The target was a cytochrome c domain-containing protein from Flavobacteriales, possibly a single domain of the full protein.

Target sequence: MITKLTLGFTFLTAVYGFFSNKNSDYISKTNNITRIEQQQTPLQKSIAQGKEIYTDFCVQCHLANGKGNGTTFPPLDGSNWLKTKITESIHAVKYGQKGEIIVNQKKYNGIMPPMGLSDEEVADVMNYILNSWSNKSTKMITLKEVAAVKP

The binder was a nanobody of 125 residues, starting from this sequence: QVQLVESGGGVVQTGDSLMLSCTVSGHTFSVRTVGWFRQTPRKQREFVAAIRWISGKTIYGNSVKGRFTVSRDNAKNMVYLRMNSLKPEDTAVYFCAVAFRYLYDSPDPEKYDYWGQGTQVTVSS

The two are predicted to dock like this:
């Protein structure tokens, strides 16, 4: 409209709306609400990138809810192995995992191949996993920490 | 190493459509994001659109949203930018670029690792 634009720009509803003018649209108390957009923290940015990485590389086996399949693919949601073995978890993402592990008192002996992720991507996906579903962590996994994990 | 070649530029009229192509070759295993940028001689590069290489999720700059569509064909290692309803203001050199990262901030040209040489699009009145 106008440019003379404008005064309100909601989606439609309002097919409504004119006119009188005490800004007619209502006496609704629509103020200009200035929101100060909060800048996301480094951890929040890492989690957001990690979600995309998880979707592209992890979800087929561990599922969107992080619960795995109960047999070959262990849960990540609520995983005691993940929480108590952070370095080994980083190693598993970087280099793959084979051999028997025990997750939440259940044995898993499948093979997880290395995914070909960069160290930054490993940090991001670990931050997503550690802060998703029921998991919560105050510590951010860093690029430096991931780079330090060797084969 | 990744090499990028843009094609499909040219001179068109206001209101026309045009499709640009970007061929991505070399080490494509690590490609995560492909972006389109444009530049006029006296301005900074402007973000146009980006697409995630694996998922195909798209991101658009505000000035082109609704008019431009980015897509990909990973079997051919190509990314496309279809530009509809072209205006003289869309006249620029268009570049494709690759990042080896899932970019939280896709509009930042400094986050992209490899660039094509660009293709000129000129939209006449």
């Amino acid at each position: 409209m106008i440019t003379k634009l404008t005064l309100g720009f909601t989606f439609l509803t309002a097919v409504y709306g004119f006119f009188s003018n005490k800004n007619s649209d209502y006496i609704s108390k629509t103020n200009n609400i200035t929101r100060i957009e909060q800048q996301q923290t480094p951890l929040q940015k890492s989690i957001a990138q990690g979600k995309e990485i998880y979707t592209d590389f992890c979800v087929q086996c561990h599922l969107a809810n992080g619960k795995g399949n109960g047999t070959t693919f262990p849960p990540l949601d609520g995983s005691n192995w993940l929480k108590t073995k952070i370095t080994e978890s980083i190693h598993a993402v970087k280099y793959g995992q084979k051999g028997e592990i025990i997750v939440n008192q259940k044995k898993y002996n499948g093979i997880m191949p290395p995914m070909g992720l960069s160290d930054e991507e490993v940090a991001d996906v670990m931050n997503y996993i550690l802060n998703s579903w029921s998991n919560k962590s105050t510590k951010m996994i860093t690029l430096k920490e991931v780079a330090a994990v060797k084969p | 190493q990744v090499q990028l070649v843009e094609s499909g530029g040219g001179v068109v009229q206001t209101g026309d459509s045009l499709m640009l192509s970007c061929t991505v070759s070399g080490h494509t295993f690590s490609v995560r994001t492909v972006g389109w940028f444009r530049q006029t001689p006296r301005k900074q590069r402007e973000f146009v659109a980006a697409i995630r290489w694996i998922s195909g999720k798209t991101i658009y700059g505000n000035s082109v949203k609704g008019r431009f569509t980015v897509s990909r064909d990973n079997a051919k290692n190509m990314v496309y930018l279809r530009m509809n309803s072209l205006k003289p203001e869309d006249t620029a050199v268009y570049f494709c670029a690759v990042a080896f990262r899932y970019l939280y901030d896709s509009p930042d040209p400094e986050k992209y690792d490899y660039w094509g040489q660009g293709t000129q699009v000129t939209v006449s009145s």

The site was largely helical and acidic. Target residues Q49, E52, I53, D56, F57, E121 and D124 lay in helices, with M115 and G116 in a loop. Numbering runs sequentially along each chain, without an antibody scheme. Every structure and binding outcome here was predicted by computation, and none was measured.

The binder initially used all three CDR loops. F29 and R32 of CDR1 met target G116 and E121, respectively. In CDR2, R52 paired with target E52, and I54 rested on D56 and F57. CDR3 contributed R101, Y102 and Y104. Each variant was made from, and compared with, the best design so far, called the working design.

## Variant 1: positions 29 and 32

Replacing F with S at position 29 and R with K at position 32 gave a far looser predicted binder. F29 had lain against target G116, while R32 had formed a salt bridge with target E121. The variant had no reliable pose. Lysine keeps the charge but has less reach and fewer hydrogen-bond donors, which may have mattered, though the two replacements could not be separated.

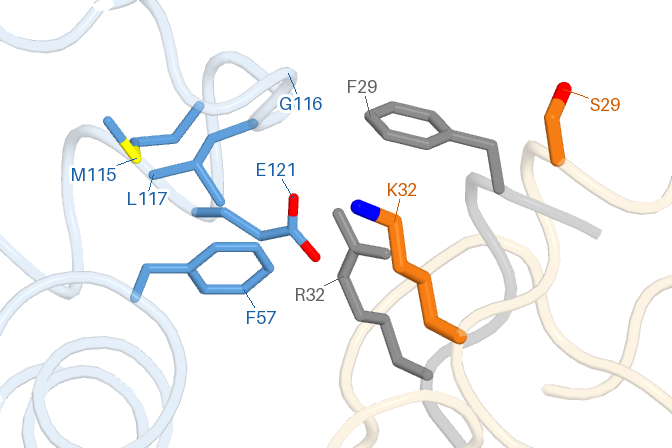
F to S at 29 and R to K at 32 near target F57, G116 and E121, with old side chains gray, new ones orange and target residues blue. Each close-up shows one of several predicted models, with close polar atoms joined by dashes; the discussion ignores those that don't recur across predictions.

## Variant 2: position 102

Y to L at position 102 greatly weakened predicted binding. The binder's Y102 had packed against target E52, I53, D56, F57 and E121, and hydrogen-bonded to D56. Leucine is hydrophobic but offers neither a broad ring nor a hydroxyl, a likely reason why no convincing complex emerged.

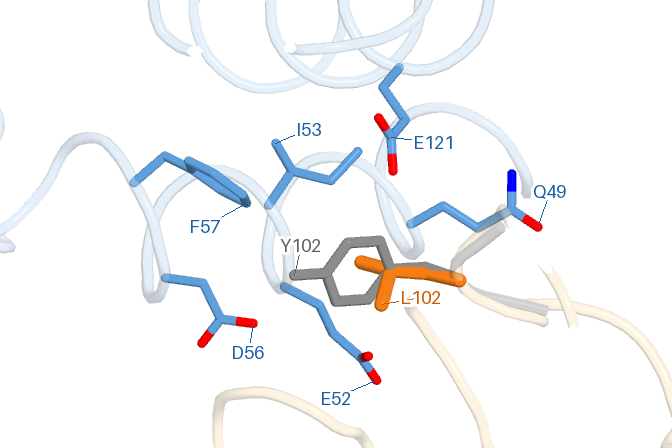
Y to L at 102, overlaid on the earlier pose, near target I53, D56 and F57.

## Variant 3: positions 57 and 104

The replacements were K to N at position 57 and Y to R at position 104, and the modelled hold became much looser. Binder K57 had only grazed target E52, whereas Y104 had hydrogen-bonded to Q40 and packed on Q40, A48 and Q49. The pose became uncertain. Losing the ring was a plausible cause, but position 57 could also have contributed.

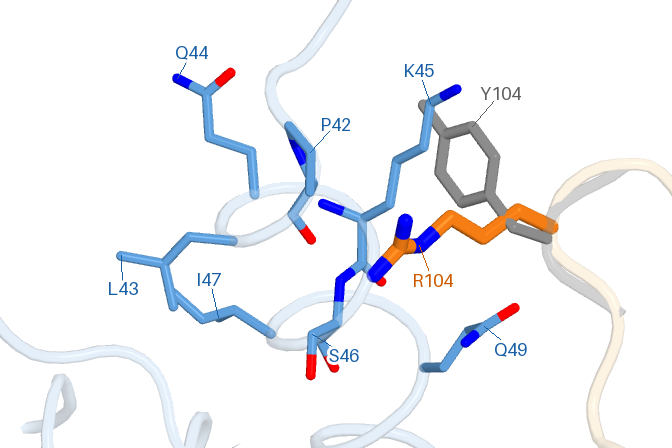
Y to R at 104, overlaid on the earlier pose, near target K45 and Q49.

## Variant 4: position 57

On this prediction, K to G at position 57 made binding weaker. No trustworthy pose remained, which the lysine's faint contact with target E52 hardly explained. Its positive charge may have helped near an acidic surface, or glycine may have loosened CDR2.

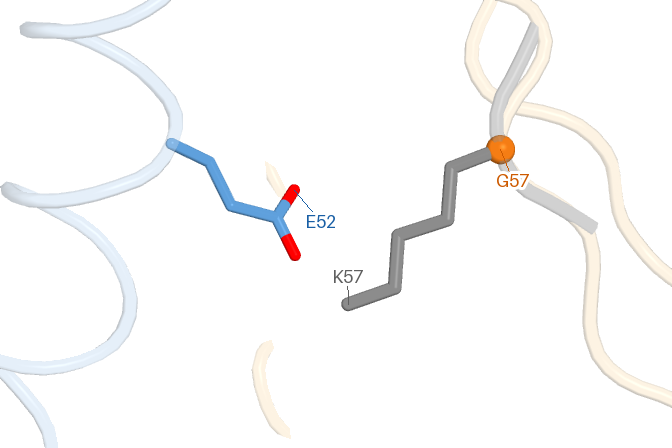
K to G at 57, overlaid on the earlier pose, near target E52.

## Variant 5: position 55

After S to G at position 55, the binder showed a loss in predicted affinity. Both residues merely brushed target D56, but the pose shifted. Binder Y102 gained a backbone hydrogen bond to target E121, while F29, R32 and Y104 lost their packing on G116, E121 and A48, respectively. A more flexible loop may have seated the binder differently.

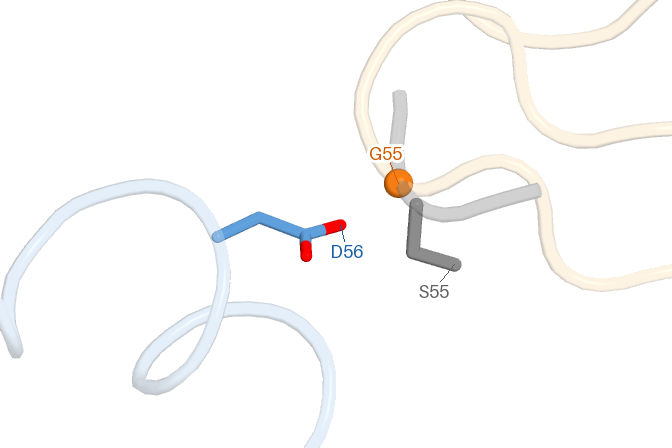
S to G at 55, beside target D56.

## Variant 6: position 102

Y to R at position 102 produced a much looser modelled binder, with no dependable pose. Arginine might seem suited to the acidic target residues around Y102, but the tyrosine had also covered I53 and F57. Complementary charge apparently could not substitute for that aromatic fit.

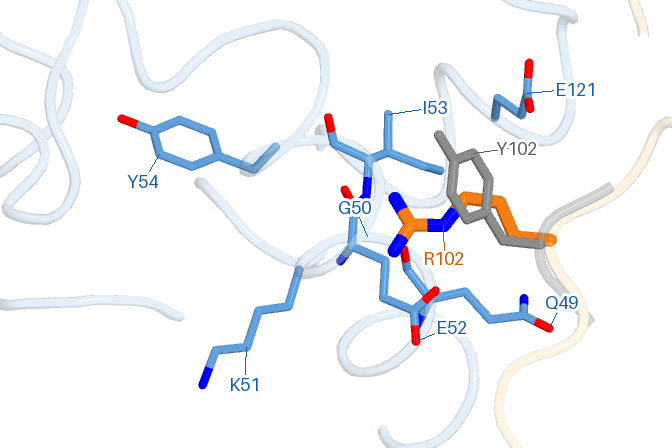
Y to R at 102, overlaid on the earlier pose, near target E52, I53 and E121.

## Variant 7: position 32

R to I at position 32 sharply weakened computed binding and left the binder's placement unresolved. R32 had both packed against target E121 and paired with its charge. A short, branched hydrocarbon cannot form that salt bridge and probably lacked the reach as well.

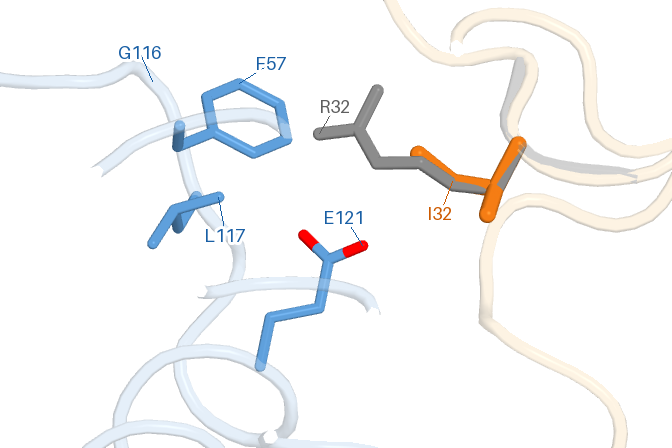
R to I at 32, overlaid on the earlier pose, near target F57 and E121.

## Variant 8: position 32

With R to G at position 32, the predicted hold was far looser, again without a credible pose. Glycine removed the whole side chain that had met target E121. Since both a bulky and a minimal replacement had fared poorly, the position seemed to need arginine's long, charged arm.

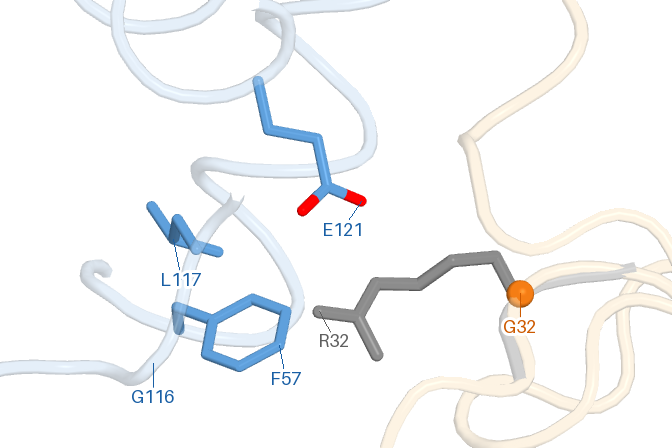
R to G at 32, overlaid on the earlier pose, near target F57 and E121.

## Variant 9: positions 55 and 104

Together, S to N at position 55 and Y to D at position 104 were predicted to make binding much weaker. No clear pose survived. Serine had scarcely met target D56, while aspartate removed the ring lying on A48 and Q49 and brought negative charge toward an acidic site. That made position 104 the likelier cause, without isolating it.

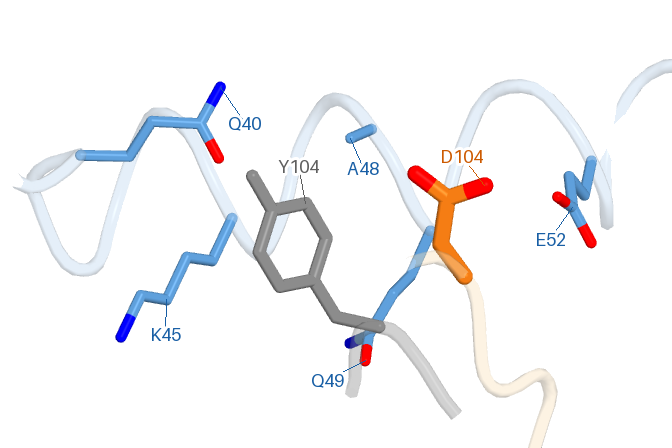
Y to D at 104, overlaid on the earlier pose, near target Q40, A48 and Q49.

## Variant 10: positions 32 and 100

After R to T at position 32 and F to W at position 100, computed affinity fell steeply and the pose was indeterminate. Threonine could not reproduce the salt bridge to target E121, a residue that binder F100 had only skimmed. Earlier results at position 32 suggested a sufficient explanation, leaving the tryptophan's own effect unknown.

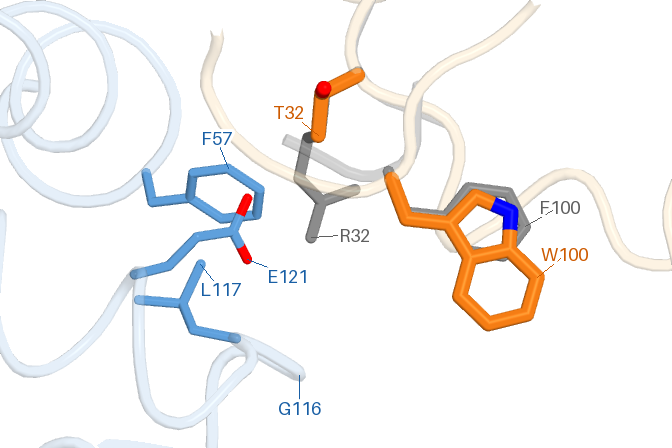
R to T at 32 and F to W at 100, overlaid on the earlier pose, near target F57 and E121.

## Variant 11: position 29

F to R at position 29 gave a binder predicted to be about as tight as the working design, and it was not kept. The phenylalanine had packed on target G116, whereas arginine made no lasting contact. That packing therefore looked dispensable, which pointed suspicion in variant 1 toward the lysine at 32.

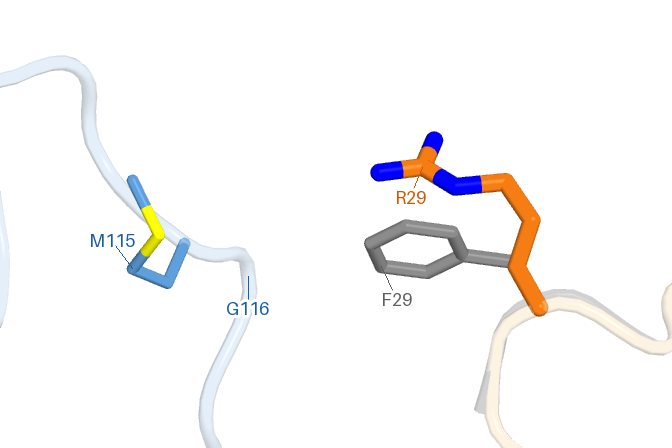
F to R at 29, near target M115 and G116.

## Variant 12: position 101

R to Y at position 101 weakened modelled binding severely. Binder R101 had packed against target E120 and formed a salt bridge with it. Without that charge the variant found no reliable pose, suggesting that an aromatic ring was a poor partner for this acidic spot.

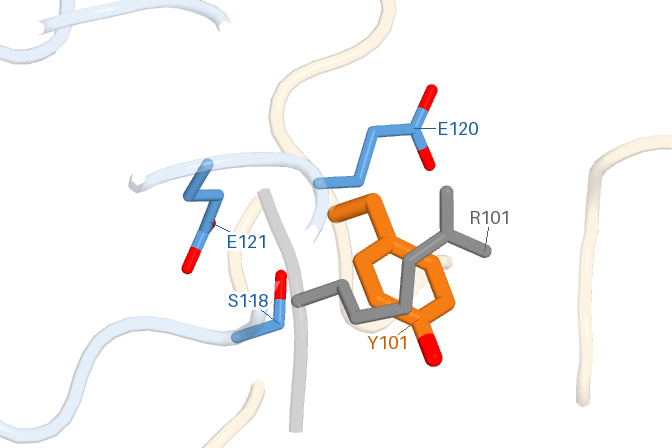
R to Y at 101, near target S118, E120 and E121.

## Variant 13: positions 102 and 104

Here Y to R at position 102 accompanied Y to N at position 104, and the expected hold was far looser. One ring had covered target I53 and F57, the other A48 and Q49, and with both gone the pose was uncertain. The arginine alone had already caused a large predicted loss, so little could be learned about the asparagine.

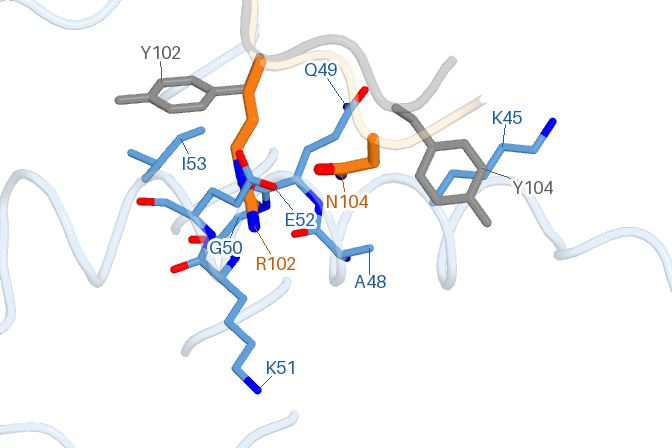
Y to R at 102 and Y to N at 104, overlaid on the earlier pose, near target Q49, E52 and I53.

## Variant 14: positions 100 and 103

On this prediction, F to Y at position 100 with L to V at position 103 made binding stronger, and the variant became the working design. Position 100 still only grazed target E121, and neither leucine nor valine at 103 touched the target consistently.

The pose shifted, however. Binder R32 gained a hydrogen bond to the backbone of target G116, while F29, Y102 and Y104 lost their packing on G116, D56 and A48, respectively. These contacts did not readily explain the gain. The pair may have reshaped CDR3, and neither replacement could be credited alone.

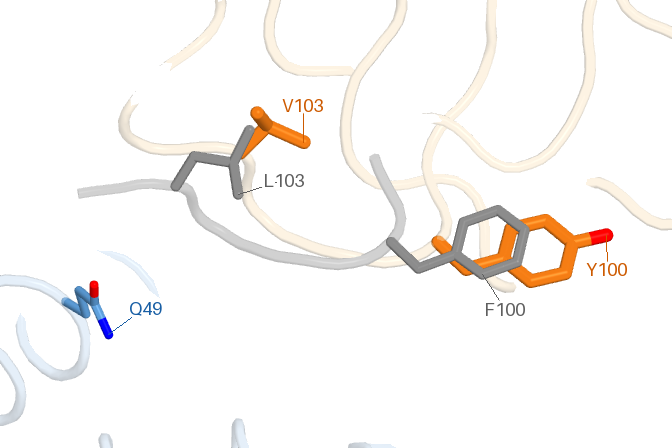
F to Y at 100 and L to V at 103, with target Q49.

## Variant 15: position 104

After Y to W at position 104, the binder showed a gain in predicted affinity, and this became the working design, retaining Y100 and V103. In the preceding design, Y104 had packed only on target Q49. Tryptophan reached Q49, E52 and I53, its larger ring system presumably covering more of the helix face.

Binder Y102 also gained packing on target F57 and a backbone hydrogen bond to E121. R32 lost its salt bridge to E121, so that pairing was evidently not essential in this pose.

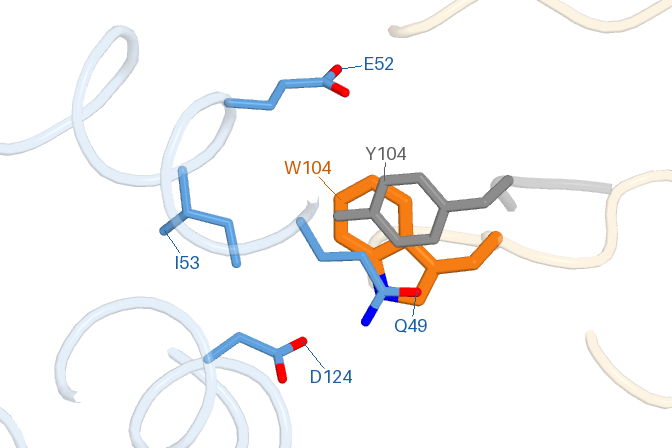
Y to W at 104, near target Q49, E52, I53 and D124.

## Variant 16: position 52

R to D at position 52 yielded a far looser predicted binder that lacked a settled pose. The binder's R52 had packed against the target's E52 and formed a salt bridge with it. Aspartate shortened the side chain and reversed its charge, probably turning attraction into repulsion.

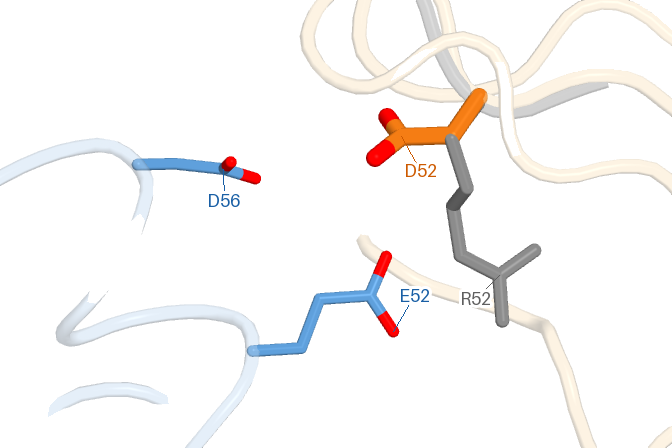
R to D at 52, overlaid on the earlier pose, near target E52 and D56.

## Variant 17: positions 32 and 55

R to A at position 32 with S to Y at position 55 greatly weakened computed binding, leaving no convincing pose. R32 had by then been packing on target F57, which alanine was probably too short to reach. Tyrosine may also have crowded target E52 and D56, which serine had lightly touched. Either replacement could have been responsible.

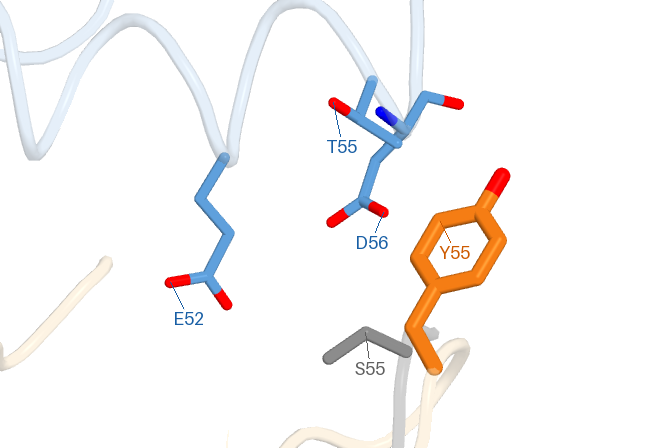
S to Y at 55, overlaid on the earlier pose, near target E52, T55 and D56.

## Variant 18: position 102

With Y to D at position 102, the modelled hold became much looser and the pose unreliable. Y102 had packed on target E52, I53, F57 and E121, with a hydrogen bond to D56 and a backbone one to E121. Aspartate removed the ring and put negative charge among three acidic residues, both likely penalties.

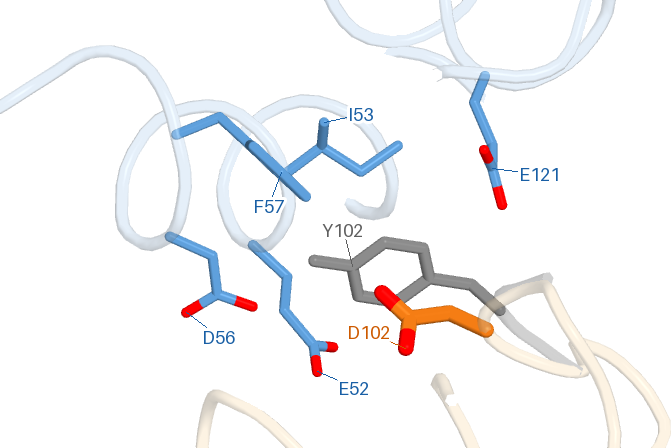
Y to D at 102, overlaid on the earlier pose, near target E52, I53, D56, F57 and E121.

## What the predictions favored

The best design was variant 15, carrying F to Y at position 100, L to V at position 103 and Y to W at position 104. Its predicted binding was far better than that of the starting design, although confidence in the modelled interface was only moderate.

Final sequence: QVQLVESGGGVVQTGDSLMLSCTVSGHTFSVRTVGWFRQTPRKQREFVAAIRWISGKTIYGNSVKGRFTVSRDNAKNMVYLRMNSLKPEDTAVYFCAVAYRYVWDSPDPEKYDYWGQGTQVTVSS

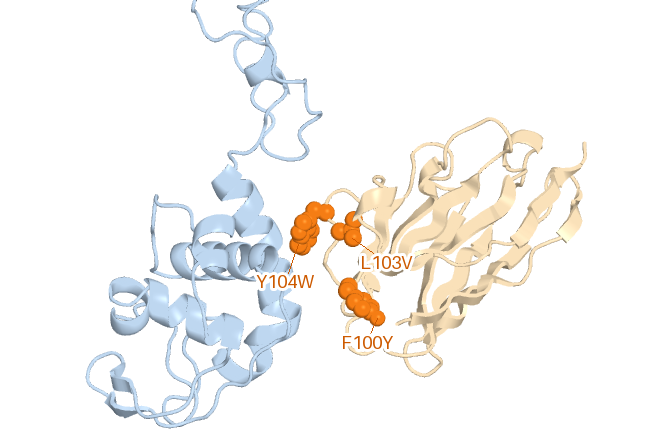
The whole final complex, with the target pale blue, the binder pale orange and side chains differing from the start as orange spheres.

The predictions favored two aromatic residues in the binder's CDR3: tyrosine at 102, covering target I53 and F57 while hydrogen-bonding to D56, and tryptophan at 104, spanning Q49, E52 and I53. Around them, they favored arginine at 52 to pair with target E52, and arginine at 32, which finally rested on target F57. Binder I54 supplied hydrophobic packing on D56 and F57, though it was never varied.

Away from the main final contacts, the predictions supported Y100 and V103 as a pair, and keeping R101, K57 and S55, while position 29 tolerated arginine. They disfavored removing the ring at 102, shortening or neutralizing the arginine at 32, putting glycine at 55 or 57, and bringing acidic side chains against this already acidic surface.